The target is an AsnC family transcriptional regulator.

Target sequence: MNVDALDAKIVRFFTDSPRASVLEASRVLKIARATVQSRLDRMTAGGVIGSWVPQPDPSRFGYPVVAFCSLTINQDLGHDAVVEALARIPELTEIHTVSGSSDLMARIVARSNPDLQRVLDAMIATKTVLRSSSVIVLNTHFQGRTLPLLEAAAAM

Starting binder sequence: GKKVTYKLYYYPDEGLYALNIAVKEEDSNDIDIFIHIVVPEEVGKKAFEEFAEEVVKRVRELV

A model of the two together, with the target as the first chain:
């Protein structure tokens, strides 16, 4: 789906004021209320706006440790079965099939370094993961930063 | 196949009804067609709703 400058202005407004009404956006942006709603509907239907949800931060409710974990899986089971088993572990916040020498990459949150070990052990206990290799995140500079990209795409 | 979804809106302060229609492939995240229709509230709620049903029906027939 192509986005334009008006789409980007609307997303910027709601990024800054996520609980604002379409009427408030219409007033601030000086765009007809029906037009703002139409652009939101189009972006939602096209998947440009993926979700409109609160974003809990695990570091603020007791999970300050973040690790990325490369996984070697049991190839006899296949990727779907492994992902399904791993999905039962709530501390796995992301899982990706990756290229290269590993099969999956997981993003894990934990309460502490010993707690991270517990989560790694839980993954092995599923009988779907043969090996894991972890890198602990020392500092997150930014994550999930999509608005500047949307604005750049809209300017093209 | 194509999936057709739509939403109806009433804006009393602006005196408008609006109809938004999205058409996409069922297994796609991309939109083939998006239609936005705005009419004055003076046409009446019932007339607008009947118009919207007919437009959506025709869109479904054409895609």
């Amino acid at each position: 789906m192509n986005v334009d400058a008006l789409d980007a202005k609307i997303v910027r407004f709601f990024t800054d004021s996520p609980r604002a009404s379409v009427l408030e956006a219409s007033r601030v942006l000086k765009i007809a209320r029906a037009t703002v709603q139409s652009r939101l509907d189009r972006m939602t239907a096209g998947g440009v706006i993926g979700s409109w949800v609160p974003q809990p931060d695990p570091s603020r409710f007791g999970y300050p440790v973040v690790a990325f974990c490369s996984l070697t899986i049991n190839q006899d089971l296949g990727h779907d079965a492994v992902v399904e088993a791993l999905a039962r572990i709530p501390e796995l916040t992301e899982i990706h099939t990756v290229s290269g020498s590993s099969d999956l990459m997981a993003r894990i949150v934990a309460r502490s370094n010993p707690d991270l070990q517990r989560v790694l052990d839980a993954m092995i206990a599923t009988k779907t993961v043969l090996r894991s290799s972890s890198v602990i995140v020392l500092n997150t500079h930014f994550q999930g930063r999509t608005l500047p990209l949307l604005e750049a795409a809209a300017a093209m | 196949g194509k999936k057709v979804t739509y939403k109806l809106y009433y804006y009393p302060d602006e005196g408008l009804y609006a109809l938004n229609i999205a058409v996409k492939e069922e297994d796609s995240n991309d939109i083939d067609i998006f239609i936005h229709i705005v009419v004055p509230e003076e046409v009446g709620k019932k007339a607008f709703e009947e118009f919207a049903e007919e437009v959506v029906k025709r869109v479904r027939e054409l895609v």

All structures and outcomes here come from computer predictions of the complex and its interface, not from measurements.

It seems that changing the binder's tyrosine 9 to phenylalanine and isoleucine 31 to valine is unfavorable to predicted binding. One change removes a hydroxyl from the first strand, and the other shortens a loop side chain. Neither the starting binder nor this candidate can be placed reliably on the target, so contacts offer no explanation. The start remains the parent sequence, the best design so far and the one each new candidate is made from.

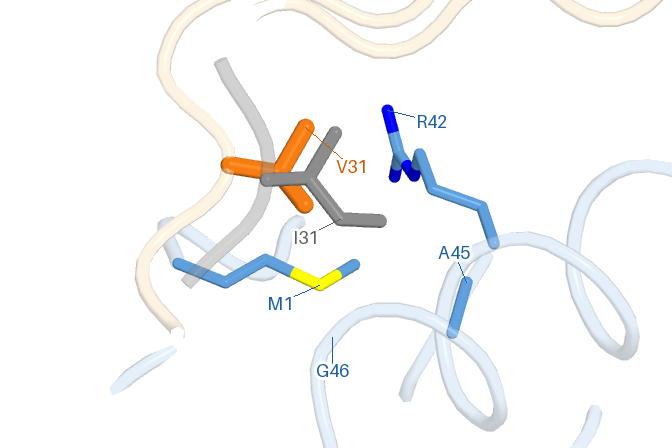
Isoleucine 31 to valine, with the old side chain in gray, the new one in orange, and target Met1, Arg42, Ala45 and Gly46 in blue. Each close-up shows one of several predicted models, with close polar atoms joined by dashes; some don't hold up in repeat predictions, and the text doesn't count them.

Owing to tyrosine 11 to phenylalanine and alanine 18 to leucine, the modelled complex weakens. Both changes make the binder's strands more hydrophobic, but its position on the target stays uncertain, and the candidate is dropped.

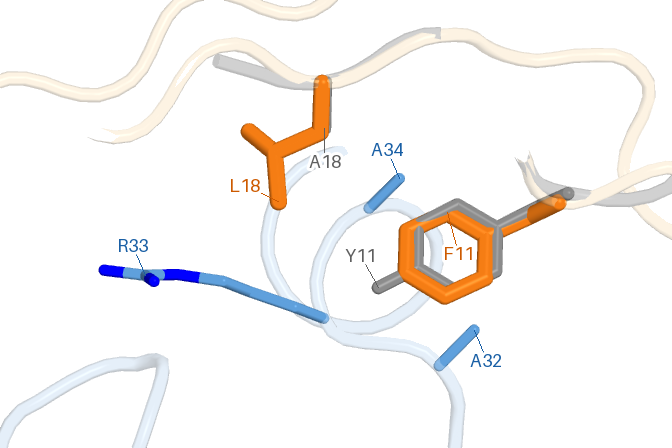
Tyrosine 11 to phenylalanine and alanine 18 to leucine, overlaid beside target Ala32, Arg33 and Ala34.

The bottom line on tyrosine 9 to threonine with tyrosine 11 to phenylalanine is poorer predicted binding. The first strand gives up a ring at one position and a hydroxyl at the other. There is still no dependable interface to interpret, and the parent sequence stands.

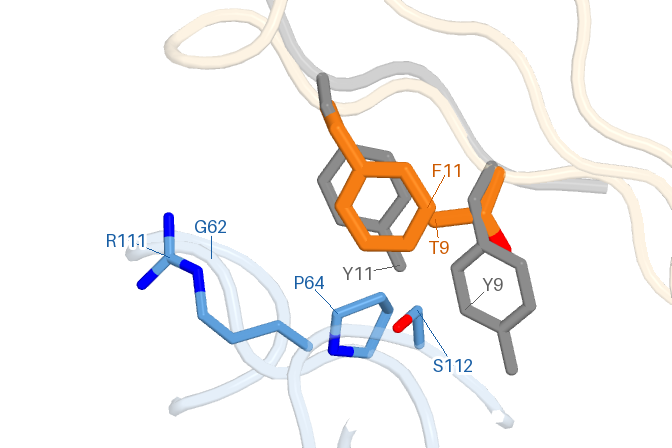
Tyrosine 9 to threonine and tyrosine 11 to phenylalanine, overlaid near target Gly62, Pro64, Arg111 and Ser112.

For asparagine 20 to histidine and histidine 36 to leucine, the computed result is weaker binding. These changes lie on the second and third strands. The binder again finds no settled position, leaving the cause unclear, and neither change is kept.

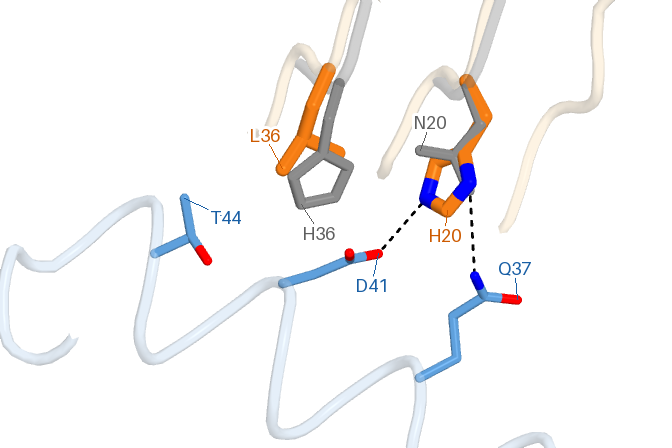
Asparagine 20 to histidine and histidine 36 to leucine, overlaid near target Gln37, Asp41 and Thr44.

With leucine 8 to lysine and lysine 24 to leucine, the candidate is predicted to bind far better. The binder now has a well-defined position against a helical part of the target. Yet its new Lys8 makes no lasting contact, and its Leu24, on the second strand, only grazes target Ala45.

The benefit may be indirect, perhaps through how the strands present their other side chains, and it cannot be assigned to either change alone. This candidate becomes the parent sequence.

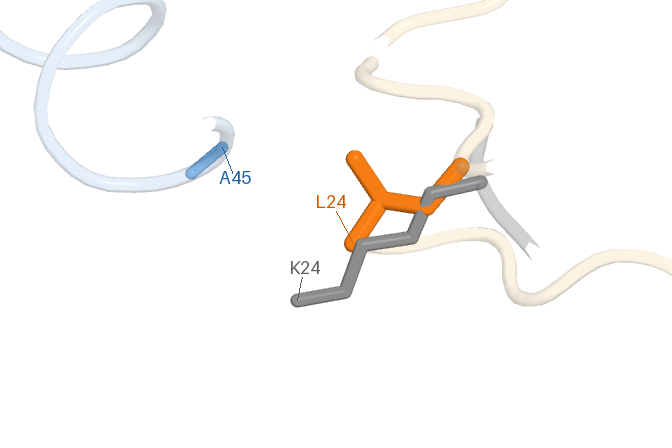
Lysine 24 to leucine, shown with target Ala45.

Putting lysine 7 to leucine and glutamate 14 to alanine into the parent sequence appears highly unfavorable to predicted binding. In the parent, binder Lys7 on the first strand forms a salt bridge with target Asp41, and binder Glu14 in a loop forms one with target Arg33. Neither replacement carries a charge, which may be why the candidate loses its defined position. Both charged residues stay.

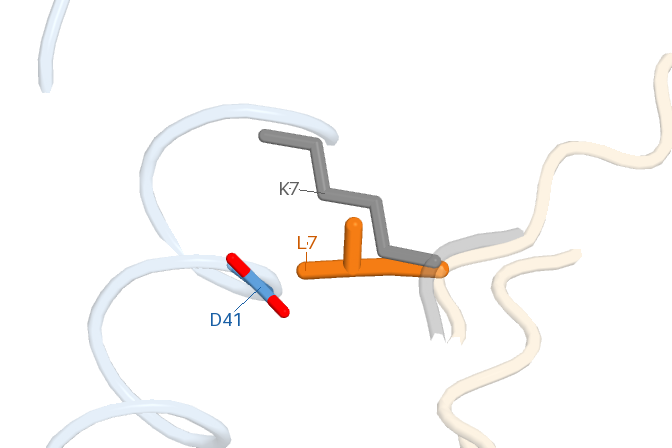
Lysine 7 to leucine, overlaid beside target Asp41.

Owing to glutamate 14 to phenylalanine and phenylalanine 34 to tryptophan, the predicted complex weakens sharply. The parent's Phe34, on the third strand, rests against target Ser38, Asp41 and Arg42. Tryptophan may be too bulky there, or losing the charge that pairs with target Arg33 may be enough. The candidate cannot be placed with confidence and is discarded.

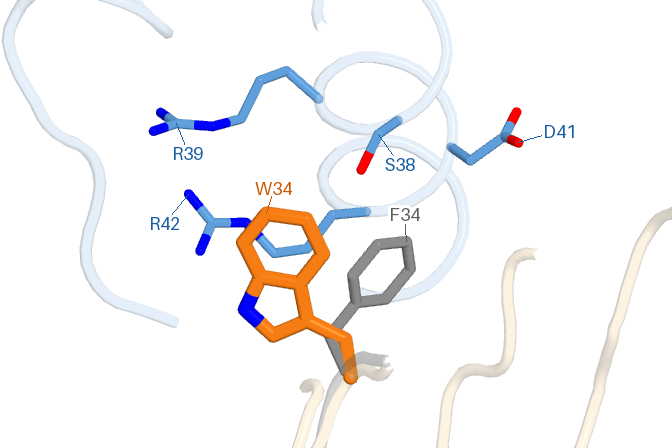
Phenylalanine 34 to tryptophan, overlaid near target Ser38, Arg39, Asp41 and Arg42.

The verdict on isoleucine 31 to valine with valine 38 to serine is poorer predicted binding. Binder Ile31 lies against target Arg42, Ala45 and Gly46, whereas the shorter valine no longer reaches the arginine. Binder position 38 has no consistent contact either way, though serine might support the third strand less well. The parent sequence is unchanged.

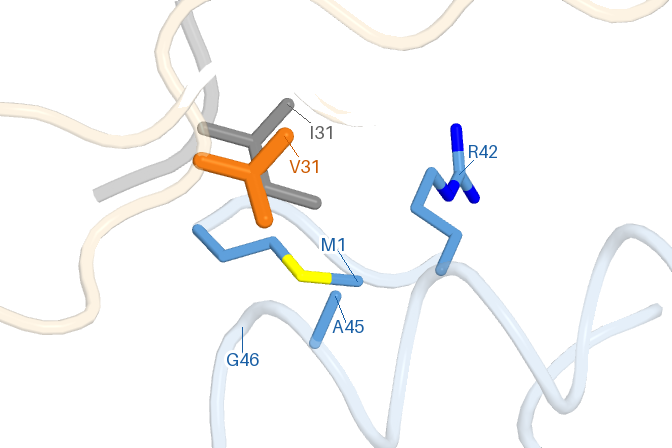
Isoleucine 31 to valine, with target Met1, Arg42, Ala45 and Gly46.

For isoleucine 31 to valine and phenylalanine 34 to leucine, the calculation gives much weaker binding. Both original side chains touch target Arg42, so shrinking them together plausibly leaves too little surface against it. The candidate's placement becomes uncertain, and it is set aside.

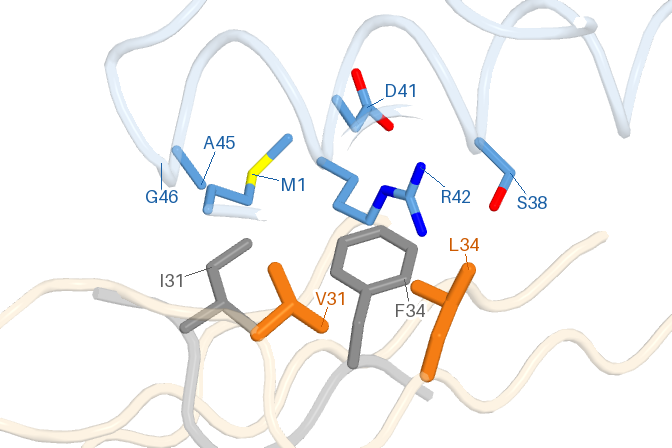
Isoleucine 31 to valine and phenylalanine 34 to leucine, with target Ser38, Asp41, Arg42, Ala45 and Gly46.

The candidate with asparagine 20 to glutamine and valine 38 to isoleucine is expected to bind far worse. The parent's Asn20 sits against target Ser38 and hydrogen bonds to target Asp41. Glutamine carries the same amide one carbon farther out, which could spoil that geometry, although the other change may contribute. No reliable arrangement emerges, and both changes are dropped.

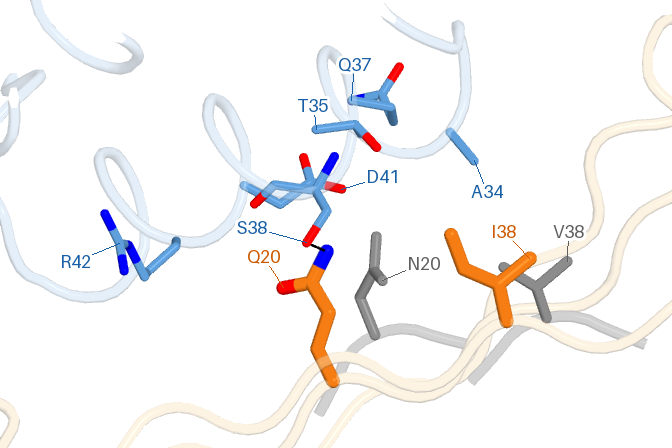
Asparagine 20 to glutamine and valine 38 to isoleucine, with target Ala34, Gln37, Ser38 and Asp41.

It seems that phenylalanine 34 to aspartate with histidine 36 to asparagine makes little difference to predicted binding. The binder does shift, however. Its Asp34 trades the old ring's packing for a salt bridge with target Arg39 and a hydrogen bond to target Thr35. Its His36 lies against target Ala34 and Ser38 in the parent, while the asparagine touches target Ala32 and also hydrogen bonds to Thr35.

Elsewhere, binder Tyr9 gains contacts with target Ala34 and Ser38. Binder Lys7 and Asn20 lose their bonds to target Asp41, and binder Tyr11 leaves target Ala34. Gains and losses apparently cancel, and the parent sequence stays.

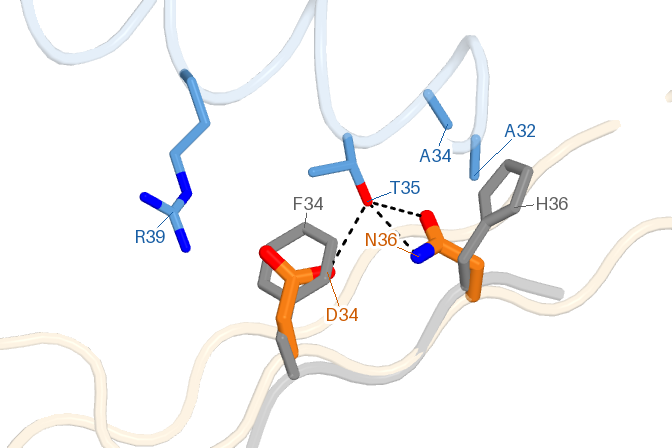
Phenylalanine 34 to aspartate and histidine 36 to asparagine, overlaid with target Ala32, Ala34, Thr35 and Arg39.

Owing to alanine 18 to leucine and glutamate 25 to aspartate, the modelled complex strengthens. Binder Ala18 has no regular contact, but leucine reaches from the second strand to target Ala34 and Gln37. New hydrogen bonds join binder Tyr11 to target Gln37 and binder Asn20 to target Ser38, although the binder's Lys7 salt bridge is lost.

Binder position 25 stays out of the interface, so leucine filling a gap is the likelier explanation. Both changes enter the parent sequence.

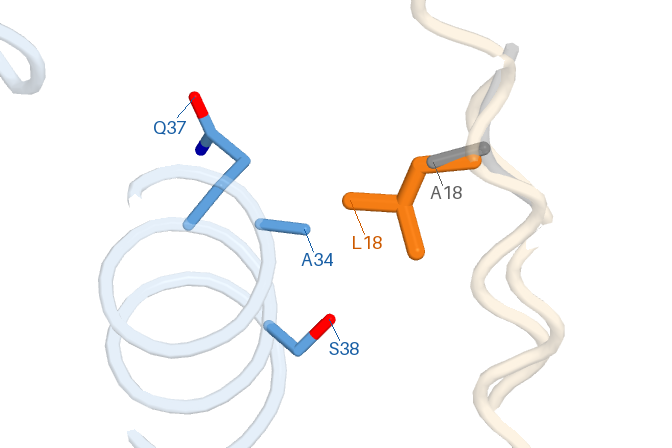
Alanine 18 to leucine, with target Ala34, Gln37 and Ser38.

The bottom line on tyrosine 11 to phenylalanine with isoleucine 31 to leucine is improved predicted binding. Binder Phe11 gives up the hydrogen bond to target Gln37 but keeps its ring against target Arg33, Ala34 and Gln37. Binder Leu31 touches only target Gly46, letting go of Arg42 and Ala45. Meanwhile, the salt bridge from binder Lys7 to target Asp41 returns.

That restored pairing may help, since the contacts at the changed positions do not explain the gain. Both changes are carried forward. Phe11 and Leu18, unhelpful as a pair in the starting binder, now sit together in the parent sequence, which suggests that their value depends on the surrounding design.

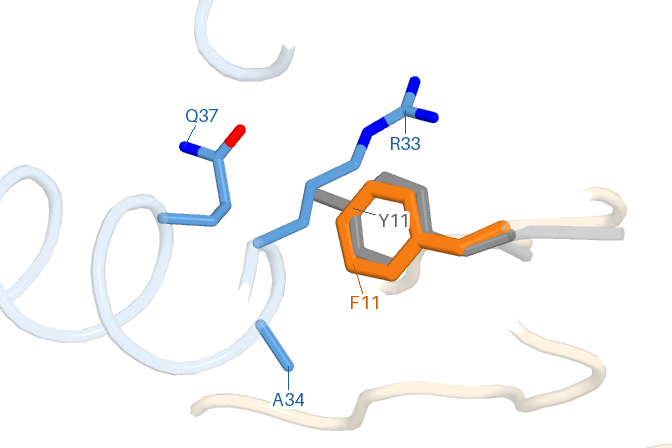
Tyrosine 11 to phenylalanine, with target Arg33, Ala34 and Gln37.

For leucine 16 to alanine and leucine 31 to tyrosine, computed binding is much weaker. Binder Tyr31 adds target Met1, Arg42 and Ala45 to the Gly46 contact, while binder Ala16 loses a light touch on target Ala34. The salt bridge to target Arg33 passes from binder Glu14 to binder Asp13, and Glu14 instead meets target Ala32 and the Arg33 backbone.

These contacts do not readily explain so large a loss. Perhaps binder Leu16 supports the neighboring loop, or the tyrosine fits with strain. The candidate is not kept.

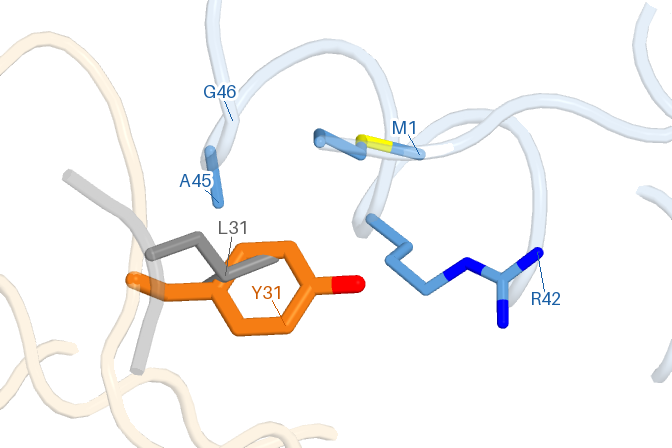
Leucine 31 to tyrosine, with target Met1, Arg42, Ala45 and Gly46.

With glutamate 14 to glutamine and alanine 22 to lysine, the interface is predicted to bind far worse. Glutamine preserves the shape of binder Glu14 but lacks the charge for target Arg33. Binder Ala22, on the second strand, just brushes target Ala45, and a long, positive lysine may fit poorly there. The candidate has no clear position on the target, and the parent sequence holds.

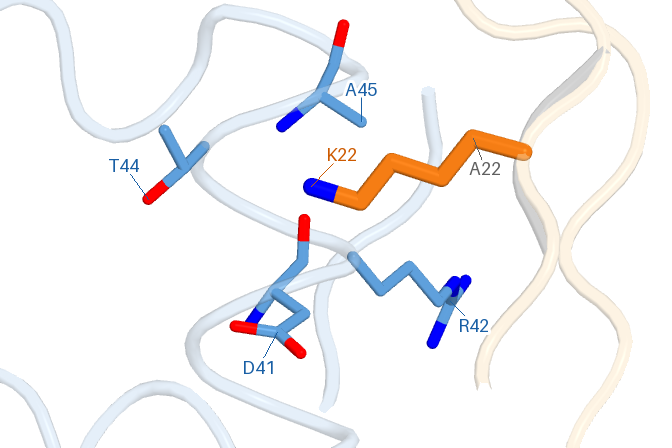
Alanine 22 to lysine, overlaid near target Asp41, Arg42, Thr44 and Ala45.

Placed in the parent sequence, leucine 18 to alanine and aspartate 30 to glutamate seem unfavorable to predicted binding. Going back to alanine removes the packing against target Ala34 and Gln37, and binder Asn20 loses its hydrogen bond to target Ser38. The binder's loop position 30 makes no stable contact in either form. This mirrors the earlier gain and supports a role for Leu18, which stays, as does Asp30.

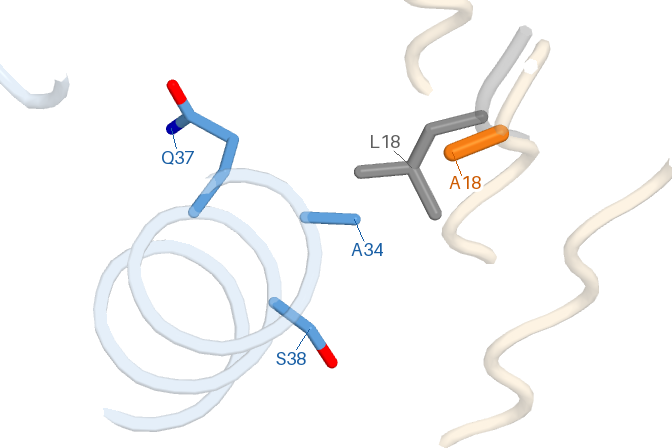
Leucine 18 to alanine, with target Ala34, Gln37 and Ser38.

Owing to lysine 7 to glutamine and phenylalanine 34 to glutamine, the modelled complex weakens greatly. Neutral amides replace both the charge that pairs with target Asp41 and the ring that covers target Ser38, Asp41 and Arg42. Either loss could explain why the binder no longer settles in place, and the candidate is rejected.

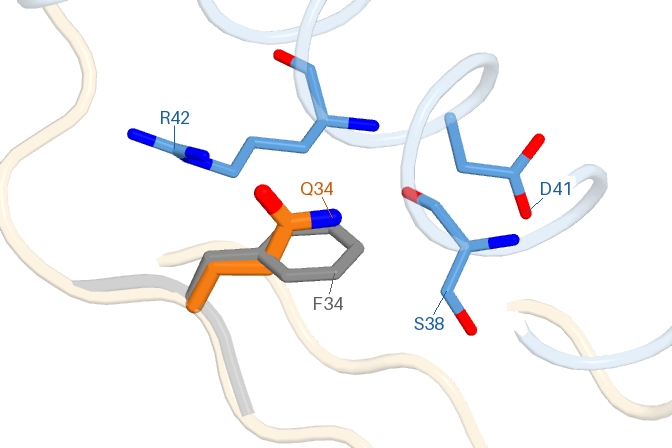
Phenylalanine 34 to glutamine, overlaid with target Ser38, Asp41 and Arg42.

The upshot of phenylalanine 11 to histidine with leucine 24 to alanine is much poorer predicted binding. A smaller, more polar ring may cover target Arg33, Ala34 and Gln37 less well. Alanine also removes the leucine that skims target Ala45 and that arrived when the binder first found a defined position. That definition is lost here, and neither change is adopted.

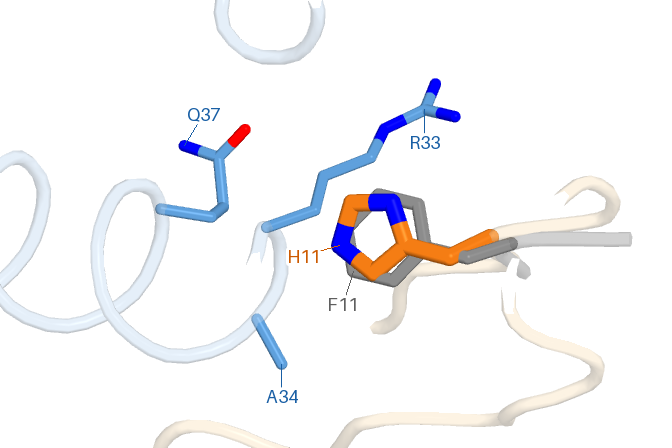
Phenylalanine 11 to histidine, overlaid with target Arg33, Ala34 and Gln37.

For glutamate 14 to methionine and leucine 18 to tyrosine, the computed outcome is far weaker binding. Methionine cannot form the salt bridge with target Arg33, and tyrosine may overfill the space beside target Ala34 and Gln37. The candidate's placement is unreliable, and it too is dropped.

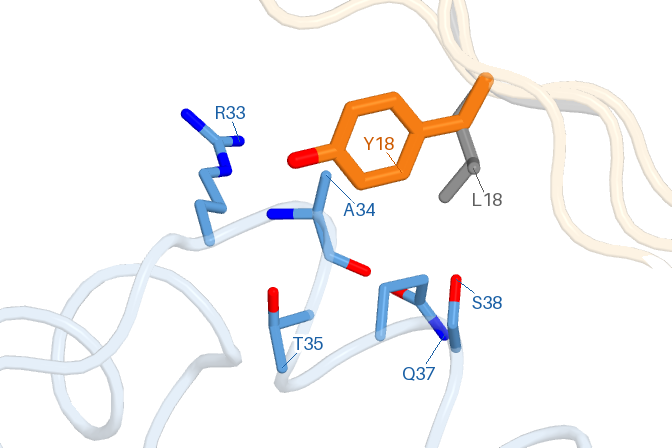
Leucine 18 to tyrosine, overlaid near target Arg33, Ala34, Gln37 and Ser38.

The best design overall carries leucine 8 to lysine, tyrosine 11 to phenylalanine, alanine 18 to leucine, lysine 24 to leucine, glutamate 25 to aspartate and isoleucine 31 to leucine. Its interface is modelled with confidence, and it is predicted to bind far better than the start.

Final binder sequence: GKKVTYKKYYFPDEGLYLLNIAVLDEDSNDLDIFIHIVVPEEVGKKAFEEFAEEVVKRVRELV

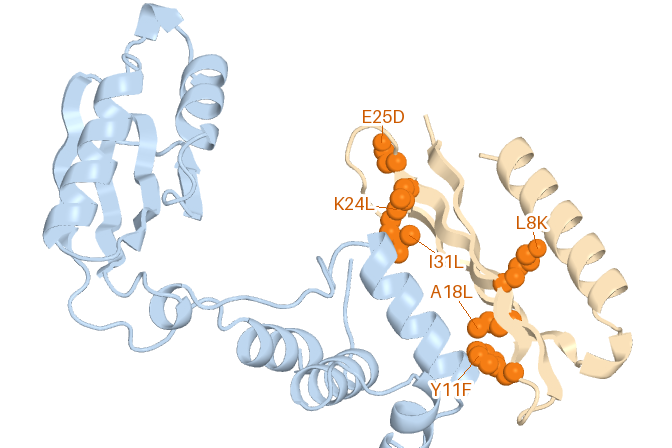
The whole final complex, with the target in pale blue, the binder in pale orange and side chains that differ from the start as orange spheres.

Against this target, the predictions favor strands laid across the helical surface from Arg33 to Gly46, with matching charges: a negative binder Glu14 for target Arg33 and a positive binder Lys7 for target Asp41. They also favor hydrophobic cover, with binder Phe11 and Leu18 over target Ala34 and Gln37, binder Phe34 over target Ser38, Asp41 and Arg42, and binder Leu31 at target Gly46.

Polar side chains complete the preferred interface. Binder Tyr9 hydrogen bonds to target Gln37 and Asp41, binder Asn20 bonds to target Ser38 and Asp41, and binder His36 rests on target Ser38. The binder's Lys8 and Leu24 are favored as a pair despite making little contact.

The cautions are less certain, because every change comes with a partner. The predictions argue against removing the binder's charge at position 14, putting alanine or tyrosine at 18, lengthening Asn20, or using valine or tyrosine at 31. They also favor keeping Phe34, whose replacement breaks even only when the binder shifts and finds new polar partners.